# Reading the interface of a helical minibinder

The target is a methylated-DNA-[protein]-cysteine S-methyltransferase DNA binding domain-containing protein from Tuwongella immobilis, and the binder has 92 residues. All structures and binding outcomes here are computational estimates, and none has been measured.

Target sequence: MFRVRNDGESNYDRIKRDVLAIVRDIPAGKVTTYAAIGAALDVMPRHVAYLLAMLTDLEQDDLPWYRVVGLAGKLSTTNPIRAGKQRAFLEAEGISFRGKWQIDAFDLVFFPIAPAAE

Starting design: DRFRREILRILRRFRRKLLKRVKNEKARERLREFFKAMERLLKAGAGFDEYDEAFFDFFERFAEFDSEDYDEVFKELTKLMKEIRDLFERRQ

The predicted pose of the binder on its target:
Amino acid sequence: MFRVRNDGESNYDRIKRDVLAIVRDIPAGKVTTYAAIGAALDVMPRHVAYLLAMLTDLEQDDLPWYRVVGLAGKLSTTNPIRAGKQRAFLEAEGISFRGKWQIDAFDLVFFPIAPAAE
Amino acid sequence: DRFRREILRILRRFRRKLLKRVKNEKARERLREFFKAMERLLKAGAGFDEYDEAFFDFFERFAEFDSEDYDEVFKELTKLMKEIRDLFERRQ
């Protein structure tokens, strides 16, 4: 639930907390999309992608950032080294690829994100 | 010192580039405000988290515009933020 705040928490802090909480709960062997997270939180998919791209090394070690992909299971290739790591992590969890950057049978591994109720 | 000069150089390069490309006057005004806020953070000795918060807040408000410039500004300012983050990581 997003609220304009008078209690010291910015919209940035709240949105980042909520995005990371969703990502932490994605099960191994499943993926979701930037758009699904964005829709659930009423945040642009690009902002979700930005937040995950800017994670510190410690945050990356502590969160399954690689389980968030583009629409239809396409990996972002803007940073090829990161894309390679993402693919390797997903393959280690049993996710198959069709071609280099496309998750095979995406519908079977898609983890939907429930919209924030109320 | 060198860290502050490098950040200031990055800020001015991106400001110049964006104000040359963006023609919508309200968008230009918002960009000027953004870069002034970033320079205030620099003068205050702010950490990267404050820069990151300012970026996110700017785009939340920028989305209120029905502007063709949104994608270009987002793309360029994301590059800016990556350059600033890289500087903070090197400073350790």

The binder meets the target through helices 3 and 4. On helix 3, D52 hydrogen-bonds to target Y12 and Y50, while F56 rests against target Y12, H47 and L51. On helix 4, D71 forms a salt bridge with target R46, M81 lies against target Y50, and K82 and R85 touch target M54.

Each candidate makes replacements in the working design, the best binder so far, and is compared with it.

## Candidate 1

M to E at position 81 and R to I at position 85 are predicted to be deleterious together. Binder M81 covers target Y50, and R85 hydrogen-bonds to the backbone of target A53. Glutamate would bring charge to a nonpolar contact, and isoleucine's side chain cannot donate that bond. The candidate has no reliable pose, so these explanations are inferences.

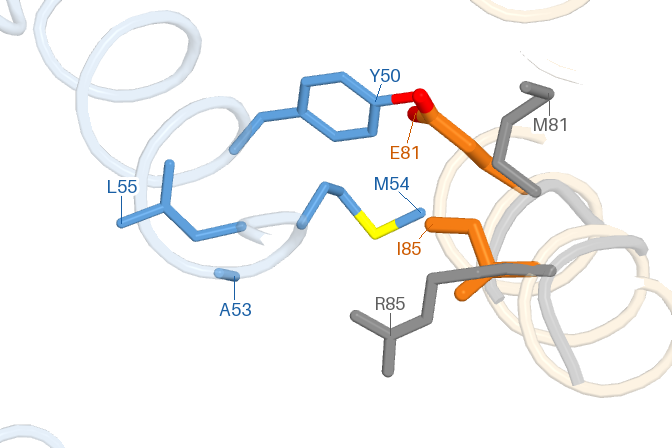
Replacements M81E and R85I are overlaid on the earlier pose near target Y50, A53 and M54, with old side chains gray, new ones orange and target residues blue. Only one of the repeated predictions is pictured each time, with dashes for its possible hydrogen bonds; the text goes by what most predictions agree on, which may be fewer bonds.

## Candidate 2

With E to L at position 60 and M to Q at position 81, predicted binding is reduced. Leucine cannot keep binder E60's hydrogen bond to target N11, and glutamine offers target Y50 a more polar partner. Either could matter, but the placement is too uncertain to tell.

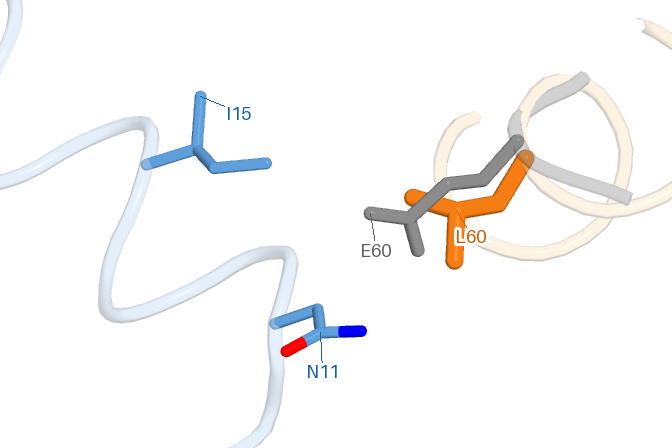
E60L is overlaid on the earlier pose beside target N11 and I15.

## Candidate 3

E to N at position 60 with M to I at position 81 is computed to be unfavorable. Asparagine remains polar and isoleucine hydrophobic, yet no dependable pose emerges. Both are shorter than the originals, so reach toward target N11 or Y50 may matter.

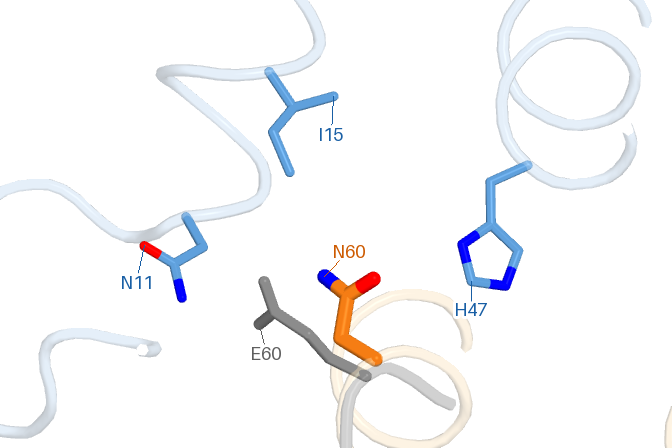
E60N is shown with target N11, I15 and H47.

## Candidate 4

The combination of E to R at position 60 and F to I at position 74 is inferior by the score. Arginine reverses the charge beside target N11, while isoleucine removes the ring lying against target R46 and H47. Without a trustworthy pose, neither can be singled out.

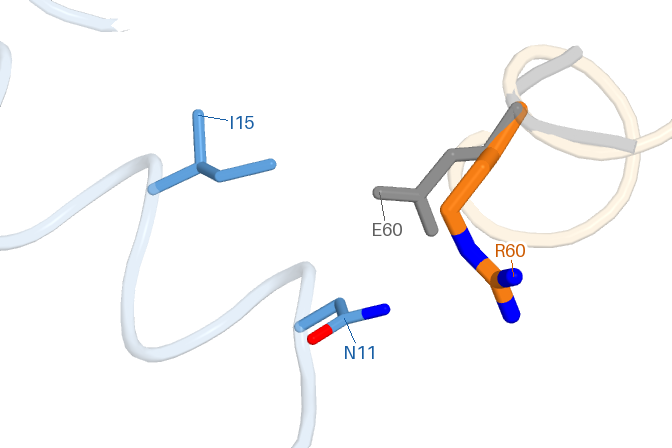
E60R is overlaid on the earlier pose near target N11 and I15.

## Candidate 5

M to F at position 81 and K to Y at position 82 reduce predicted binding. Flexible chains touching target Y50 and M54 become rigid rings, which may fit less easily, though the pose is unresolved.

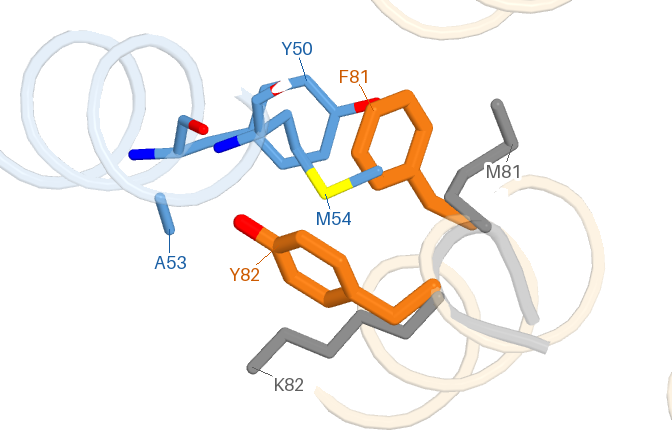
M81F and K82Y are overlaid on the earlier pose by target Y50, A53 and M54.

## Candidate 6

Replacing F with V at position 48 and D with F at position 52 is predicted to be deleterious. Valine offers target M54 less surface, and phenylalanine substitutes bulk for the hydrogen bonds to target Y12 and Y50. No convincing pose results.

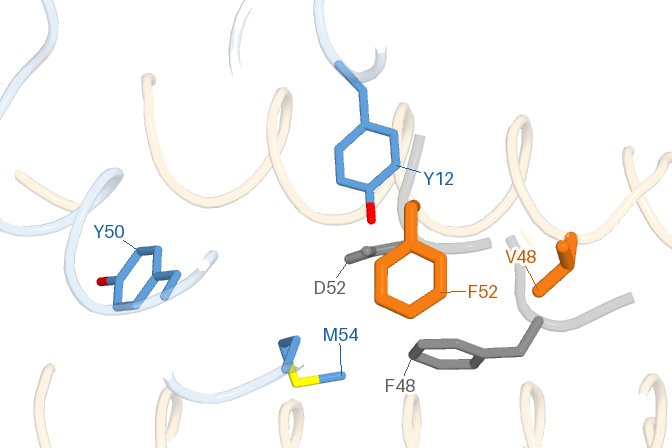
F48V and D52F appear with target Y12, Y50 and M54.

## Candidate 7

D to I at position 52, E to V at position 53 and D to H at position 71 are computed to be unfavorable. They remove the carboxylates that bond to target Y12, Y50, S10 and R46, which plausibly explains the uncertain placement. The starting design remains the working design.

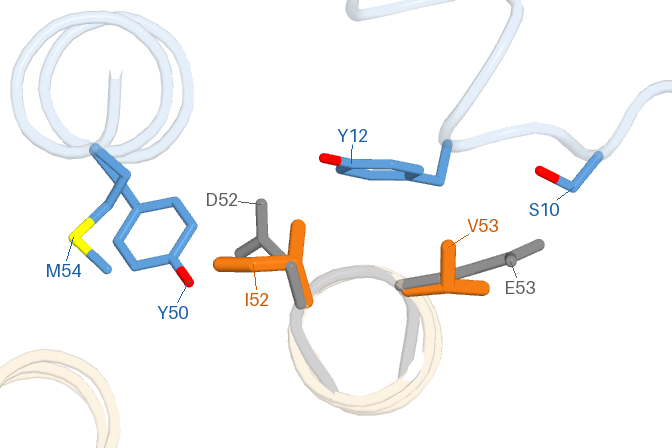
D52I and E53V are overlaid on the earlier pose near target S10, Y12, Y50 and M54.

## Candidate 8

D to S at position 52, S to E at position 67 and Y to L at position 70 improve predicted binding. Binder S52 still touches both target tyrosines and hydrogen-bonds to Y50, though no longer to Y12. A small hydroxyl may suit this spot because it costs less to bury than a charge.

Binder L70 trades a hydrogen bond to target H47 for packing against target R46, which E67 only grazes. Binder F48, F74 and T78 lose contact with target M54, H47 and Y50, respectively. The gain belongs to the replacements as a set, and all three enter the working design.

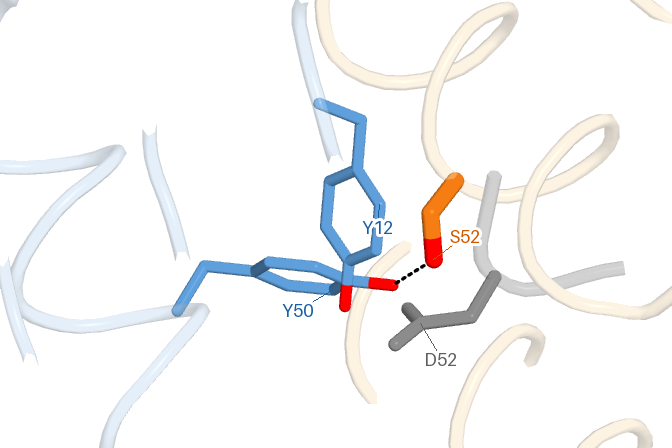
D52S is shown with target Y12 and Y50.

## Candidate 9

D to S at position 49 and R to Q at position 85 are predicted to be beneficial. Binder D49 sits near target D13, so serine probably relieves charge repulsion while also touching target Y12. Binder Q85 keeps the packing on target M54 and adds a hydrogen bond to its backbone. Elsewhere, binder F48 regains target M54 and E60 settles against target H47. Both replacements are carried forward.

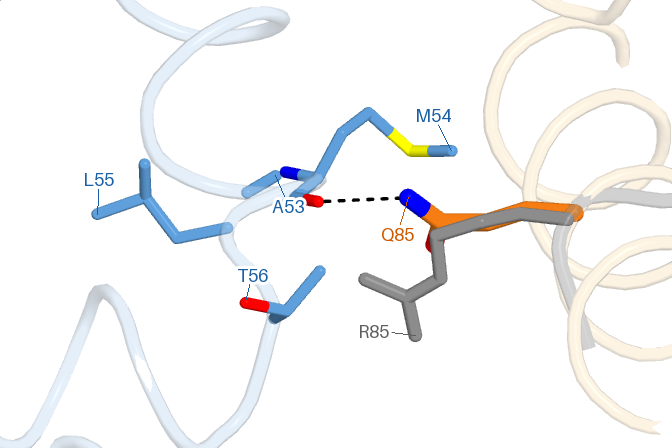
R85Q appears beside target A53, M54, L55 and T56.

## Candidate 10

After S to H at position 49 and E to Q at position 53, predicted binding is essentially unchanged. Binder H49 gains a hydrogen bond to target D13, and Q53 bonds to target S10 instead of the Y12 backbone. Binder S52 gains a bond to target Y12, but S52 and F56 lose packing on target Y50. Gains and losses may cancel, and the working design stays.

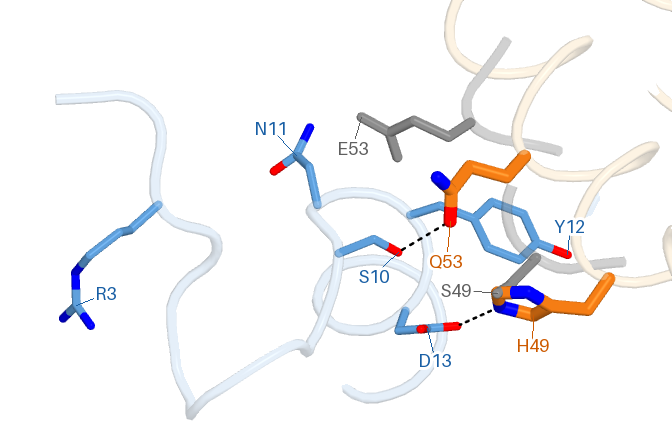
S49H and E53Q are shown with target R3, S10, N11, Y12 and D13.

## Candidate 11

L to W at position 41, F to Y at position 56 and M to V at position 81 are computed to be strongly unfavorable. Binder F56 nestles among target Y12, I15, H47, Y50 and L51, where an added hydroxyl may not fit. Valine could fall short of target Y50 and M54. L41, on helix 2, has no consistent target contact, but tryptophan might disturb the binder's fold. No credible pose separates these possibilities.

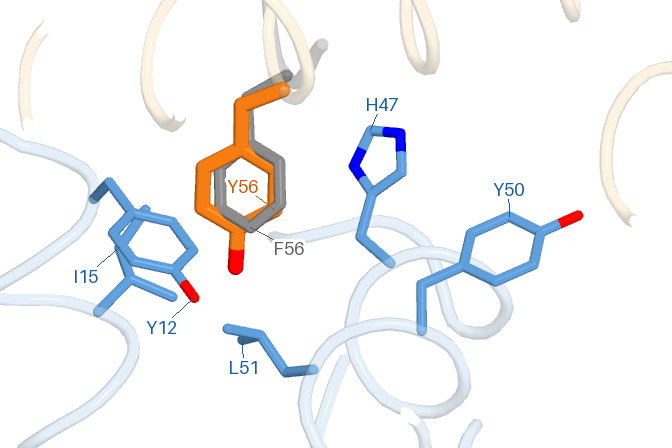
F56Y is shown among target Y12, I15, H47, Y50 and L51.

## Candidate 12

F to L at position 55 with F to Q at position 74 is predicted to be neutral. Binder L55 maintains contact with target Y50. Q74 only brushes target R46 and A49, where phenylalanine lay against R46 and Y50. Neither ring seems indispensable, but neither replacement is kept.

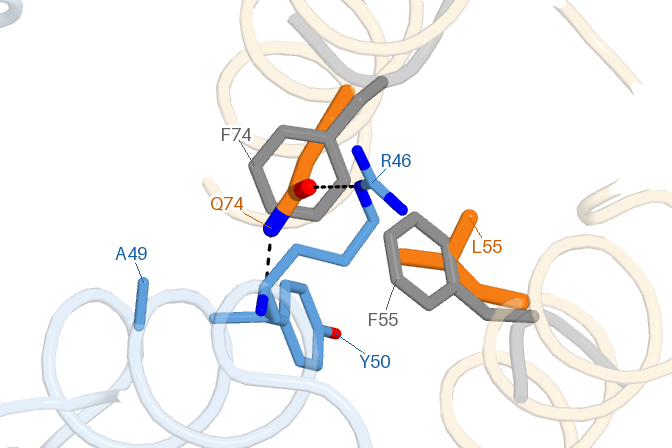
F55L and F74Q appear near target R46, A49 and Y50.

## Candidate 13

With S to W at position 52 and E to Q at position 53, predicted binding is sharply reduced. No reliable pose remains. Because Q53 is tolerated in candidate 10, suspicion falls on tryptophan, which probably crowds target Y12 and Y50 and removes serine's hydroxyl.

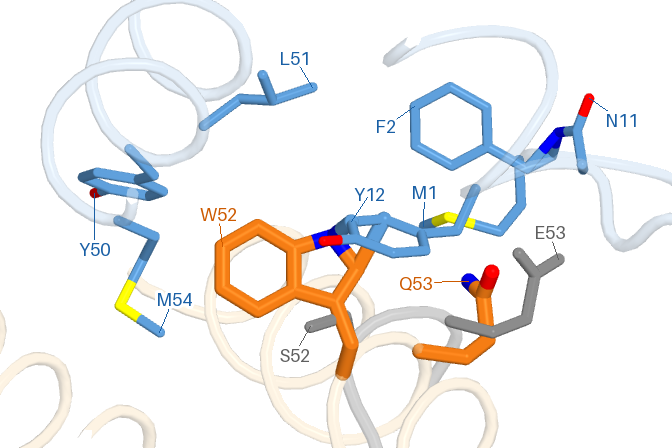
S52W and E53Q are shown with nearby target residues, including Y12, Y50 and M54.

## Candidate 14

E to D at position 53 and F to H at position 55 make a candidate that is far superior by the score. Binder D53 keeps the packing and backbone hydrogen bond at target Y12 but no longer touches target N11. H55 lies against target Y50 as phenylalanine did, and binder E67 loses a salt bridge to target R46.

Shorter aspartate may pay less entropy to hold its bond, but the contacts do not explain so large a gain. Both replacements join the working design.

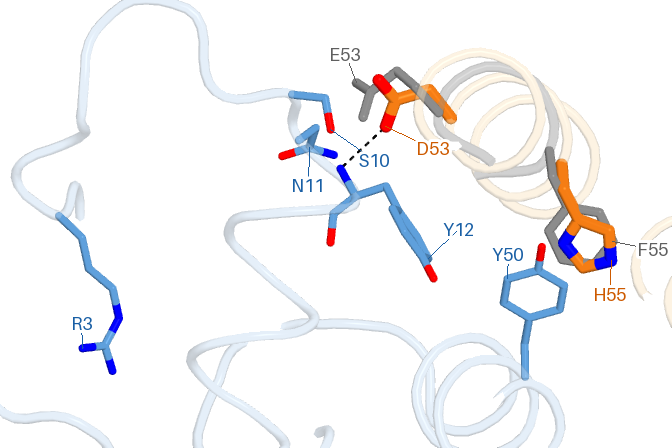
E53D and F55H appear with target R3, S10, N11, Y12 and Y50.

## Candidate 15

E to Q at position 60 and T to L at position 78 are predicted to be strongly deleterious. Binder E60 now lies against target M44 and H47 and hydrogen-bonds to H47, an interaction that may benefit from its charge. Binder T78 only skims target Y50, A53 and M54, so leucine might crowd them. The pose is too uncertain to distinguish these explanations.

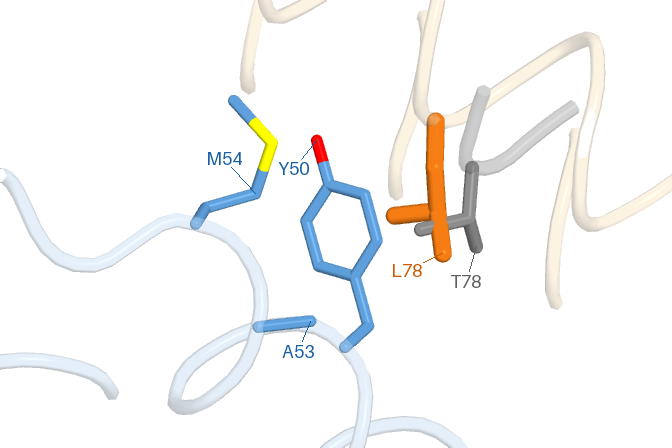
The binder's T78L is shown beside target Y50, A53 and M54.

## Candidate 16

D to P at position 66 and K to I at position 75 leave predicted binding about the same. Binder position 66, in a loop, makes no persistent target contact either way. Binder I75 touches target T78 just as lysine does, suggesting that charge matters little there. Neither is kept.

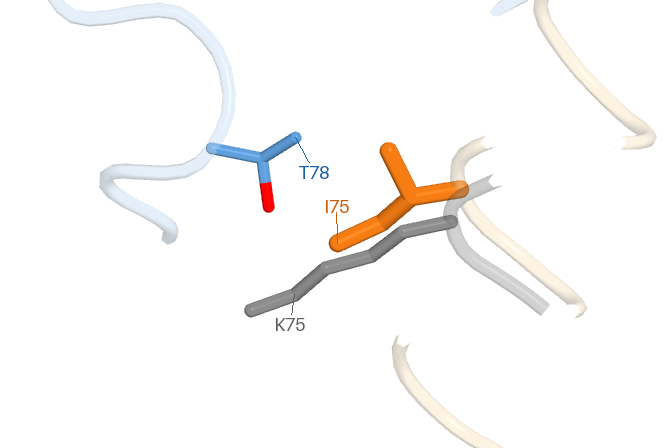
K75I is shown next to target T78.

## The resulting design

Candidate 14 is the best overall, with a confidently modelled interface and predicted binding far better than at the start. It carries S49, S52, D53, H55, E67, L70 and Q85.

Final sequence: DRFRREILRILRRFRRKLLKRVKNEKARERLREFFKAMERLLKAGAGFSEYSDAHFDFFERFAEFDEEDLDEVFKELTKLMKEIQDLFERRQ

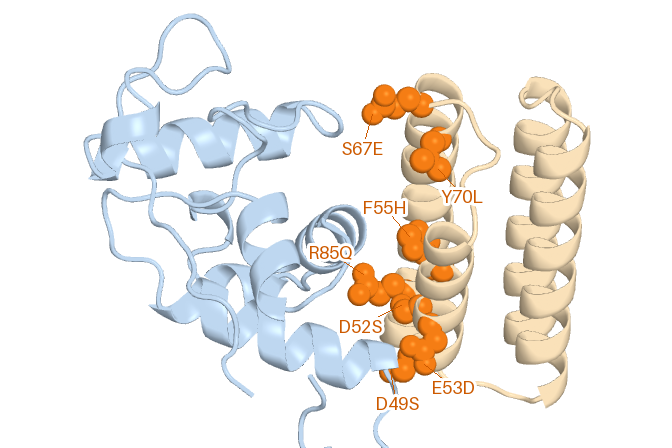
The final complex shows the target in pale blue, the binder in pale orange and side chains that differ from the start as orange spheres.

## What this target wants

Around target Y12 and Y50, the predictions favor a small polar residue at binder position 52, phenylalanine at 56, and aspartate at 53 together with histidine at 55. Near target D13, they favor an uncharged hydrogen-bonding residue at 49.

At target R46, the favored design supplies a salt bridge from binder D71 and packing from F59, L70 and F74. Binder F48, M81 and K82 surround target M54, whose backbone bonds to Q85. Every candidate that replaces binder E60 or M81 has reduced predicted binding, which argues for keeping both, although neither is changed alone.

The predictions disfavor bulky hydrophobic residues at binder position 52, and they suggest avoiding a hydroxyl on the ring at 56 or a negative charge facing target D13. Since every candidate combines replacements, each of these preferences remains an inference.